Student: The target is an Lrp/AsnC ligand binding domain-containing protein from Methylophilus: MMTCIMLVNAERQQMATVAETLASLAQVTEVYSVSGQYDLVAVIQVTGPEALSALVTHQLAAISGIVRTETMLSLRSYRKQDLDAMFDIGSS

The starting nanobody, numbered sequentially along its chain, is: QVKLQESGGGLVQPGGSLRLSCASSVPLSNFDDLGWYRQAPGKQRELVAGIKSGGRLEYADSVKGRFTISRDDAKNTVFLQMNSLTTEDTAVYYCNALQYSGGIIRNYWGQGTQVTVSS

Structure prediction before any mutation:
Amino acid sequence: MMTCIMLVNAERQQMATVAETLASLAQVTEVYSVSGQYDLVAVIQVTGPEALSALVTHQLAAISGIVRTETMLSLRSYRKQDLDAMFDIGSS
Amino acid sequence: QVKLQESGGGLVQPGGSLRLSCASSVPLSNFDDLGWYRQAPGKQRELVAGIKSGGRLEYADSVKGRFTISRDDAKNTVFLQMNSLTTEDTAVYYCNALQYSGGIIRNYWGQGTQVTVSS
Repeated sequence: MMTCIMLVNAERQQMATVAETLASLAQVTEVYSVSGQYDLVAVIQVTGPEALSALVTHQLAAISGIVRTETMLSLRSYRKQDLDAMFDIGSS
Repeated sequence: QVKLQESGGGLVQPGGSLRLSCASSVPLSNFDDLGWYRQAPGKQRELVAGIKSGGRLEYADSVKGRFTISRDDAKNTVFLQMNSLTTEDTAVYYCNALQYSGGIIRNYWGQGTQVTVSS
């Protein structure tokens, strides 16, 4: 499993619908409405780069109201419980 | 900021032709994939035609032989030539561009242009 962070801009009048549609996708675990240059942040779990590409080019393409996305691969994750137990625990 | 702007939509009779244009605010060489999608009322947005990295062209079965995607890098413009139009081609047409860079996927959409095919 590979975690990705997706930044989203959406049409103003479709913001809530886009957020709800993204949250309904099996690969999307969380969607946040945020401040700043982007409107939404989605946390995505996929099996690999091919699955990520398919999500972007197929499932996201079907969602009207998305203006742009920027999707980043996570390189390493740090969780509070991992830090409490031991540093450098390979939970990647 | 990258912006895509479609133009060239309108009303046309069955059997007619239209050429859509998508102007990019940045060179087209910045993108790996370019494409046209369409969304008819009550339907999901679907791929119509694409230019993949390396220049490979892709078309939906419903438009093969009738539509041609092309690009003019000097004008930062992607085109969709649509011939032999039918009422089933009525939709809002959207320009799309994908950029893969250093583990980041950027996906850009235009606002759309309406194409209406009716007698």

Tutor: All structures and binding changes here come from computer predictions, not measurements.

Student: What does the first round's substitution, Ile105Phe in the binder's CDR3 loop, do?

Tutor: It is predicted to be harmless but no improvement, so the starting design remains the template. Binder position 105 keeps its backbone hydrogen bond to the target's Thr71, while its side chain trades target Leu52 for Val56. One hydrophobic contact may simply replace another.

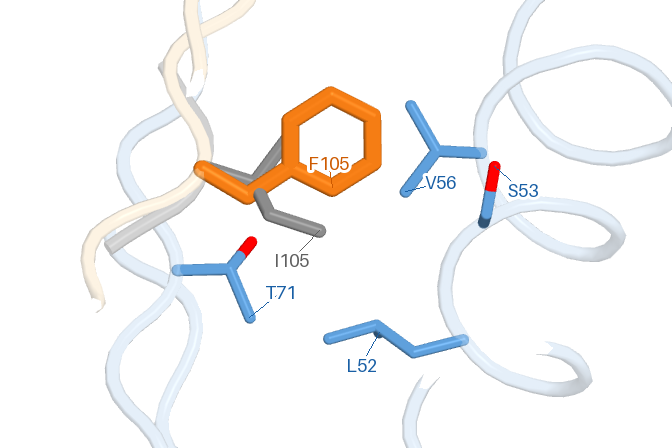
Ile105Phe, with the old side chain gray, the new one orange, and target residues Leu52, Ser53, Val56 and Thr71 blue. Throughout, dashed lines are the polar contacts of just the one model drawn; the description keeps to bonds found in a majority of the models.

Student: What about Ile104Asn/Asn107Phe, also in CDR3?

Tutor: That pair is computed to be unfavorable. Asn104 keeps isoleucine's contacts with target Glu70 and Met72 and adds a hydrogen bond to Glu70. Phe107 reaches beyond target Val56 to Thr57. These added contacts don't explain the decline.

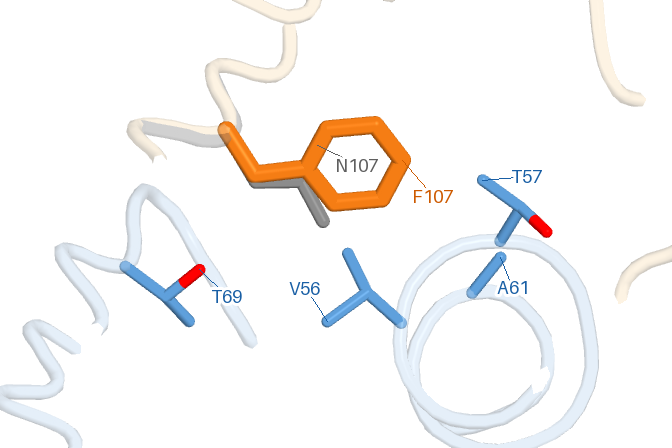
Asn107Phe with target Val56, Thr57, Ala61 and Thr69.

Student: And Asn107Phe alone?

Tutor: It is also predicted to be harmful. The backbone bond to target Thr69 survives, and the ring extends from Val56 to Thr57 and Ala61. Perhaps a bulky group fits awkwardly between the target's helix and strand.

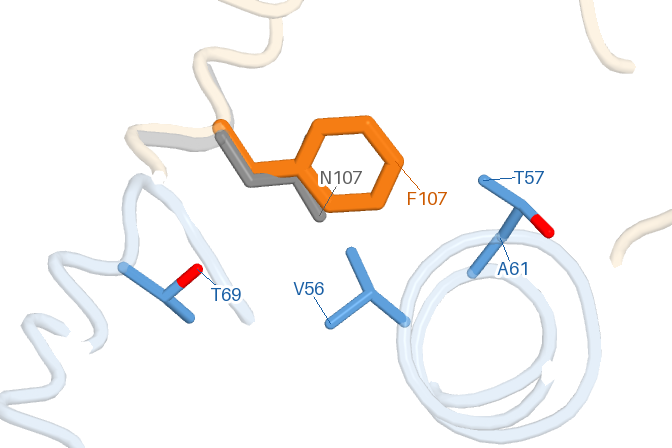
Asn107Phe beside target Val56, Thr57, Ala61 and Thr69.

Student: How does Gly103Phe/Ile105Gly fare?

Tutor: The pair is computed to be strongly unfavorable, with no reliable bound arrangement. In the template, Gly103 bonds to the backbone of target Leu73, and Ile105 rests against target Leu52. Losing glycine's flexibility, isoleucine's hydrophobic surface, or both could be responsible.

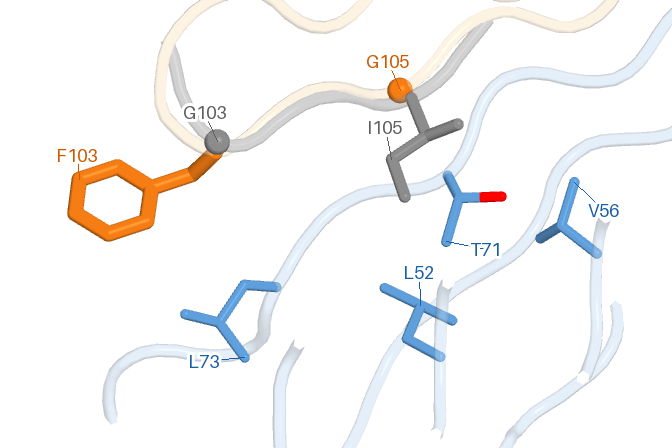
Gly103Phe/Ile105Gly with target Leu52, Val56, Thr71 and Leu73.

Student: What happens with Asn107Ser?

Tutor: This substitution is predicted to be helpful, and it enters the template. Serine gives up asparagine's contact with target Val56 but retains the backbone bond to Thr69. No new contact explains the gain, though a smaller side chain may let the two backbones settle together more easily.

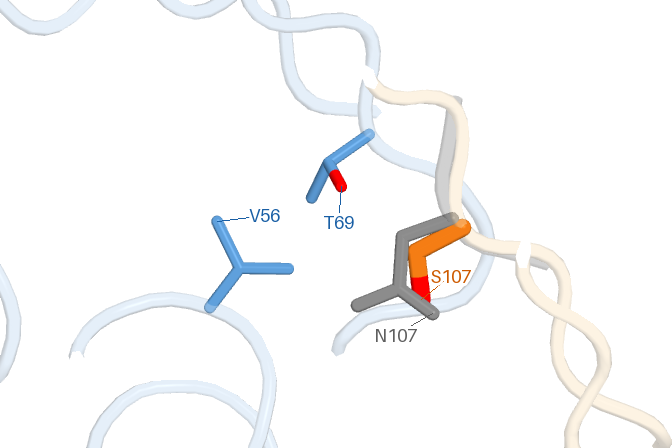
Asn107Ser with target Val56 and Thr69.

Student: And Ser101Glu, in the same loop?

Tutor: The prediction is neutral, so the template stays. Neither serine nor glutamate makes a lasting contact with the target, which probably explains why the added charge matters little.

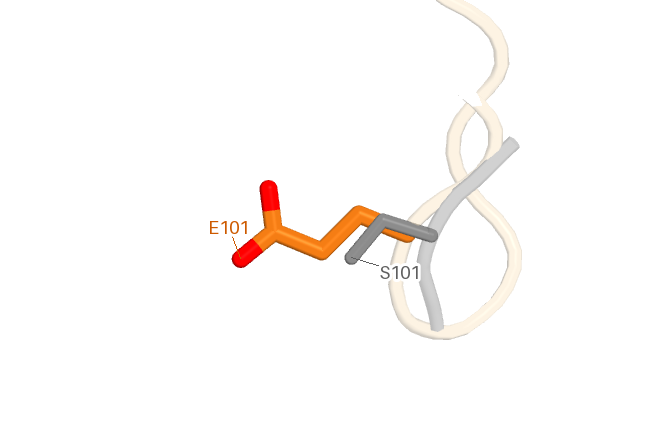
Ser101Glu, with no target residue close enough to be drawn.

Student: What comes of Tyr100Phe/Ser107Tyr?

Tutor: Together they are predicted to be very harmful. Tyr100 only grazes target Ser53 and Thr57, and phenylalanine loses even that. Tyr107 lies against target Val56 and Thr57, while the binder's framework Tyr37 loses its bond to the Thr57 backbone. The ring at 107 is a suspect, given Phe107, but the effects aren't separated.

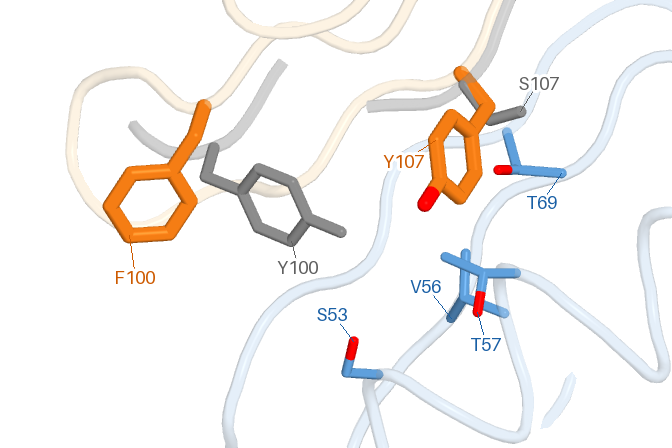
Tyr100Phe/Ser107Tyr with target Ser53, Val56, Thr57 and Thr69.

Student: How about Leu98Tyr/Ile104Thr, both in CDR3?

Tutor: This round is computed to be favorable, and both join the template. Tyr98 sits against target Thr57, which leucine only brushed. Thr104 keeps contact with target Glu70 but leaves Met72. Binder Ile105 now also reaches target Ser53, and Ser107 gains hydrogen bonds to Thr69's side chain and backbone, although Tyr37 loses its Thr57 bond. The loop seems better seated, but neither substitution can take sole credit.

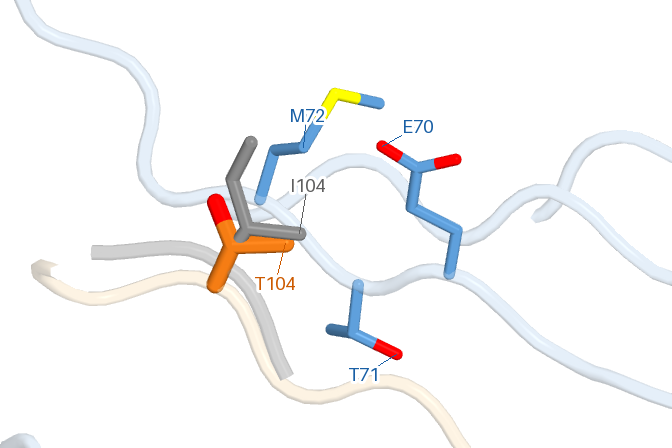
Ile104Thr with target Glu70, Thr71 and Met72.

Student: What does Thr104Val/Ser107Asn do?

Tutor: It is predicted to be harmful. Val104 recovers target Met72 and Asn107 recovers Val56, but serine's additional bonds to Thr69 vanish. Binder Ile105 leaves target Ser53, and framework Arg45 loses a backbone bond to target Ala62. The lost bonds may outweigh the regained contacts.

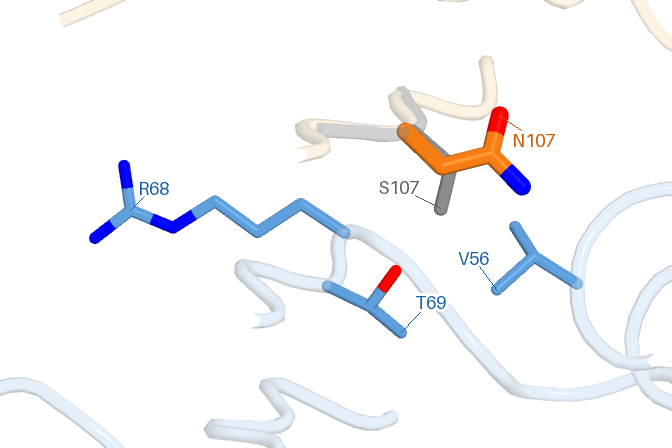
Ser107Asn with target Val56, Arg68 and Thr69.

Student: And Ile105Ser/Ser107His?

Tutor: A large unfavorable change is computed, and the complex has no dependable pose. The template's Ile105 nestles against target Leu52, Ser53 and Val56, a patch that serine probably cannot cover. Histidine may also crowd the spot where Ser107 bonds to target Thr69.

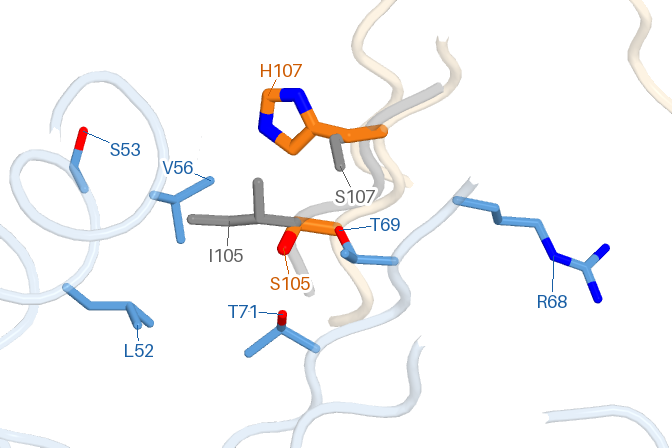
Ile105Ser/Ser107His with target Leu52, Ser53, Val56, Arg68, Thr69 and Thr71.

Student: What about Tyr98Asp/Thr104Asn?

Tutor: That combination is predicted to be strongly harmful. Asp98 hardly reaches target Thr57, where tyrosine lay. Asn104 hydrogen-bonds to target Glu70 and touches Met72, but binder Arg45, Ile105 and Ser107 all lose contacts. Replacing a broad ring with a short, charged group may unsettle the loop, though Asn104 could contribute.

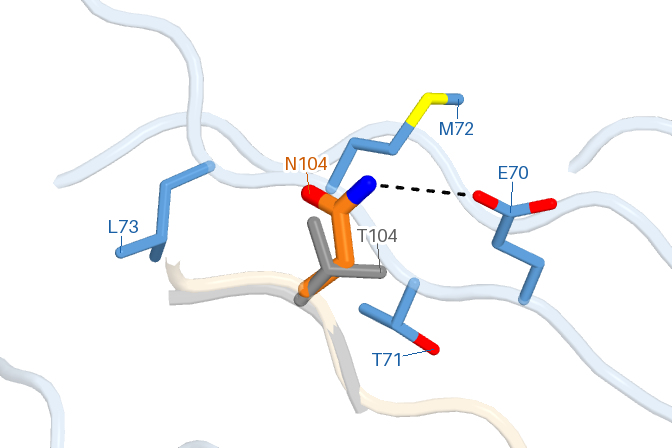
Thr104Asn with target Glu70, Thr71, Met72 and Leu73.

Student: How does Ile105Lys/Arg106Ala turn out?

Tutor: It is computed to be very unfavorable. Lys105 lies along target Thr71, abandoning Leu52, Ser53 and Val56. Ala106 cannot make arginine's salt bridge to target Glu70. Binder Tyr37 regains its Thr57 bond, but Ser107 loses its additional bonds to Thr69. Losing both hydrophobic contact and a charge pair plausibly accounts for the drop.

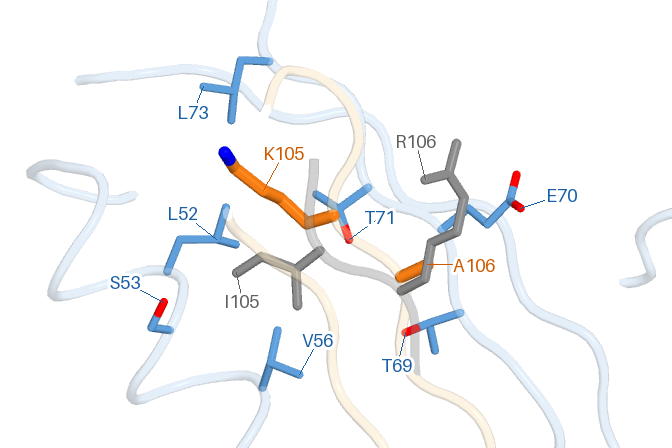
Ile105Lys/Arg106Ala with target Leu52, Ser53, Val56, Thr69, Glu70 and Thr71.

Student: And Tyr98Asn/Ser107Ala?

Tutor: These are predicted to be harmful together. Asn98 only skims target Thr57. Ala107 keeps the backbone pairing with target Thr69 but lacks the hydroxyl for serine's other bonds. Smallness alone may not suffice at 107, although the lost ring at 98 clouds that reading.

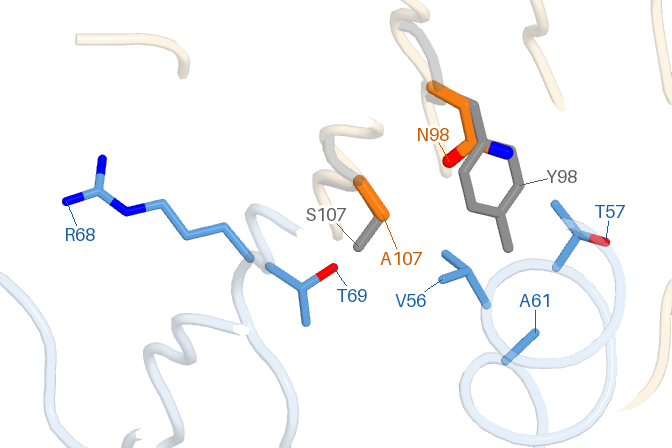
Tyr98Asn/Ser107Ala with target Val56, Thr57, Ala61, Arg68 and Thr69.

Student: What happens with Tyr100Arg/Ser101Glu?

Tutor: The pair is predicted to be helpful and becomes part of the template. Tyrosine only grazed target Thr57, whereas the long, flexible Arg100 hydrogen-bonds to target Ser53. Binder Thr104 gains contact with target Met72, while framework Gln39 loses a bond to target Ser64. Glu101 still has no steady partner on the target and was neutral alone on an earlier template, so arginine is the likelier contributor.

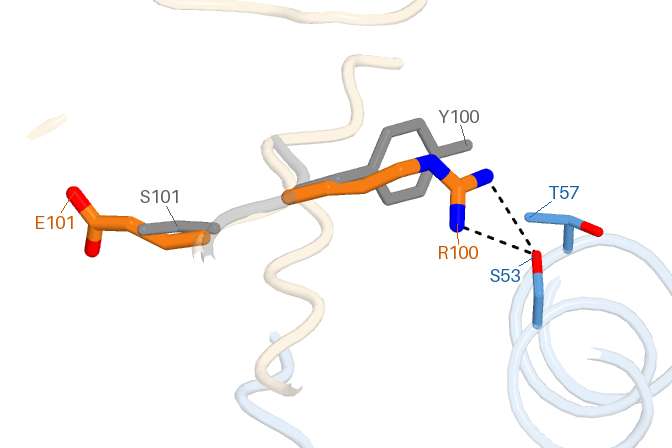
Tyr100Arg/Ser101Glu with target Ser53 and Thr57.

Student: What about Thr104Arg/Ser107Trp?

Tutor: This is computed to be highly unfavorable, and no trustworthy pose emerges. Large side chains replace Thr104, which touched target Glu70 and Met72, and Ser107, which bonded to Thr69. Crowding by tryptophan would fit the other rings tried at 107, but arginine's share is unknown.

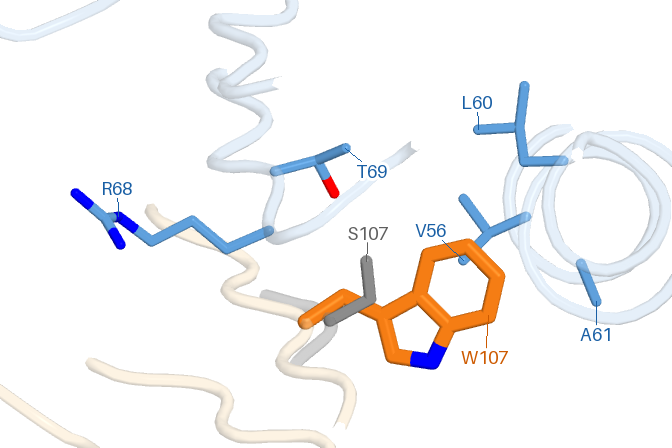
Ser107Trp with target Val56, Leu60, Ala61, Arg68 and Thr69.

Student: How does Thr104Val/Ser107Asn fare on this template?

Tutor: Here it is predicted to be very harmful, more so than before, with no reliable pose. Both hydroxyls disappear, including the one bonding to target Thr69. The contacts don't explain why the penalty grows.

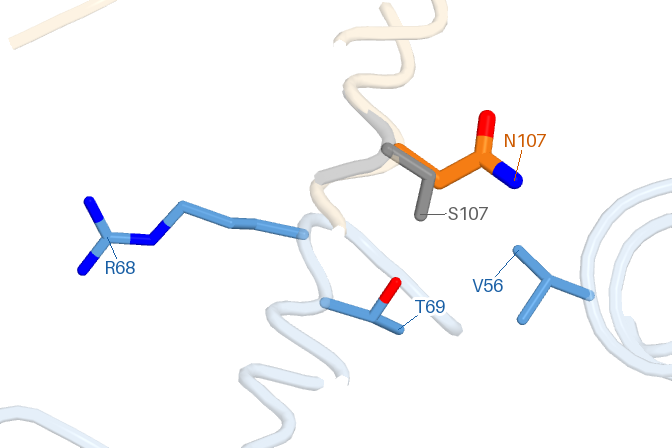
Ser107Asn laid onto the template's pose, with target Val56, Arg68 and Thr69.

Student: And Arg100Ser/Thr104Gln?

Tutor: The computed effect is strongly unfavorable. Ser100 loses arginine's bond to target Ser53, and Gln104 touches target Met72 but no longer Glu70. Binder Tyr98 picks up a bond to Ser53, yet Ile105 loses that residue and Ser107 loses its additional Thr69 bonds. The loop may have shifted out of its best fit.

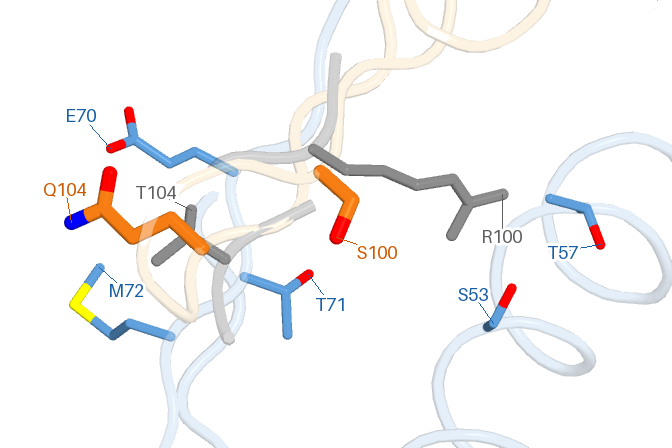
Arg100Ser/Thr104Gln with target Ser53, Thr57, Glu70, Thr71 and Met72.

Student: What does Arg100Tyr/Arg106Ser do?

Tutor: It is predicted to be harmful. Tyr100 brushes target Thr57 instead of bonding to Ser53, Ser106 gives up the salt bridge to target Glu70, and binder Thr104 leaves Met72. Either lost arginine could matter.

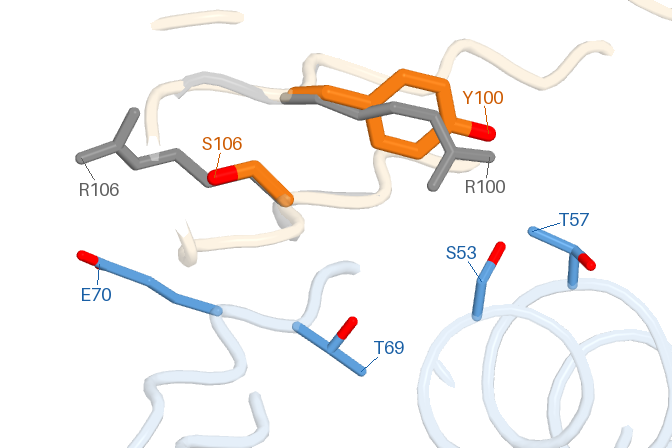
Arg100Tyr/Arg106Ser with target Ser53, Thr57, Thr69 and Glu70.

Student: Which design is best overall?

Tutor: The one carrying Leu98Tyr/Tyr100Arg/Ser101Glu/Ile104Thr/Asn107Ser, which is predicted to bind far better than the start and has a confidently modelled interface.

Its sequence is: QVKLQESGGGLVQPGGSLRLSCASSVPLSNFDDLGWYRQAPGKQRELVAGIKSGGRLEYADSVKGRFTISRDDAKNTVFLQMNSLTTEDTAVYYCNAYQREGGTIRSYWGQGTQVTVSS

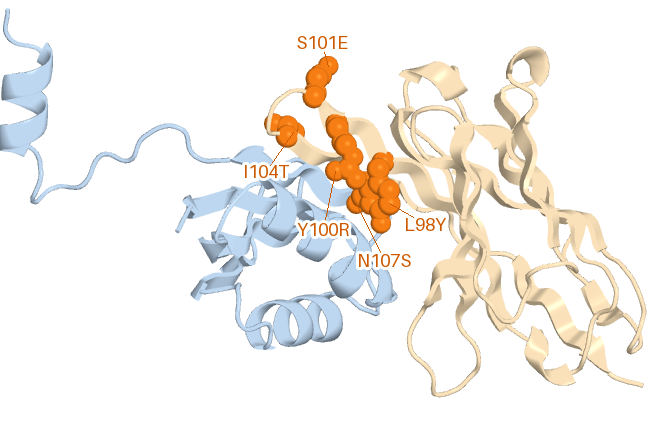
The final complex, with the target pale blue, the binder pale orange, and side chains that differ from the start as orange spheres.

Student: So what does this target want from a binder?

Tutor: The predictions favor a binder strand running along the target's strand, with the backbones of binder Ile105, Ser107 and Trp109 bonding to target Thr71, Thr69 and Val67. Position 107 does best with serine, small and able to hydrogen-bond to Thr69. Position 105 suits a substantial hydrophobic side chain facing target Leu52 and Val56, and 106 an arginine opposite Glu70.

Judging mostly from paired substitutions, they also favor tyrosine at 98 against the target's helix, arginine at 100 reaching Ser53, and a compact threonine at 104 beside Glu70 and Met72. Position 101 accepts serine or glutamate. Binder Tyr37, Gln44, Arg45 and Trp109 cover the region around target Ala61 and Ala62, and Tyr108 meets Arg68, though none was varied.

The predictions argue against rings at 107 and, less directly, against tiny or charged residues at 105, short polar residues at 98, and removing the charge at 106.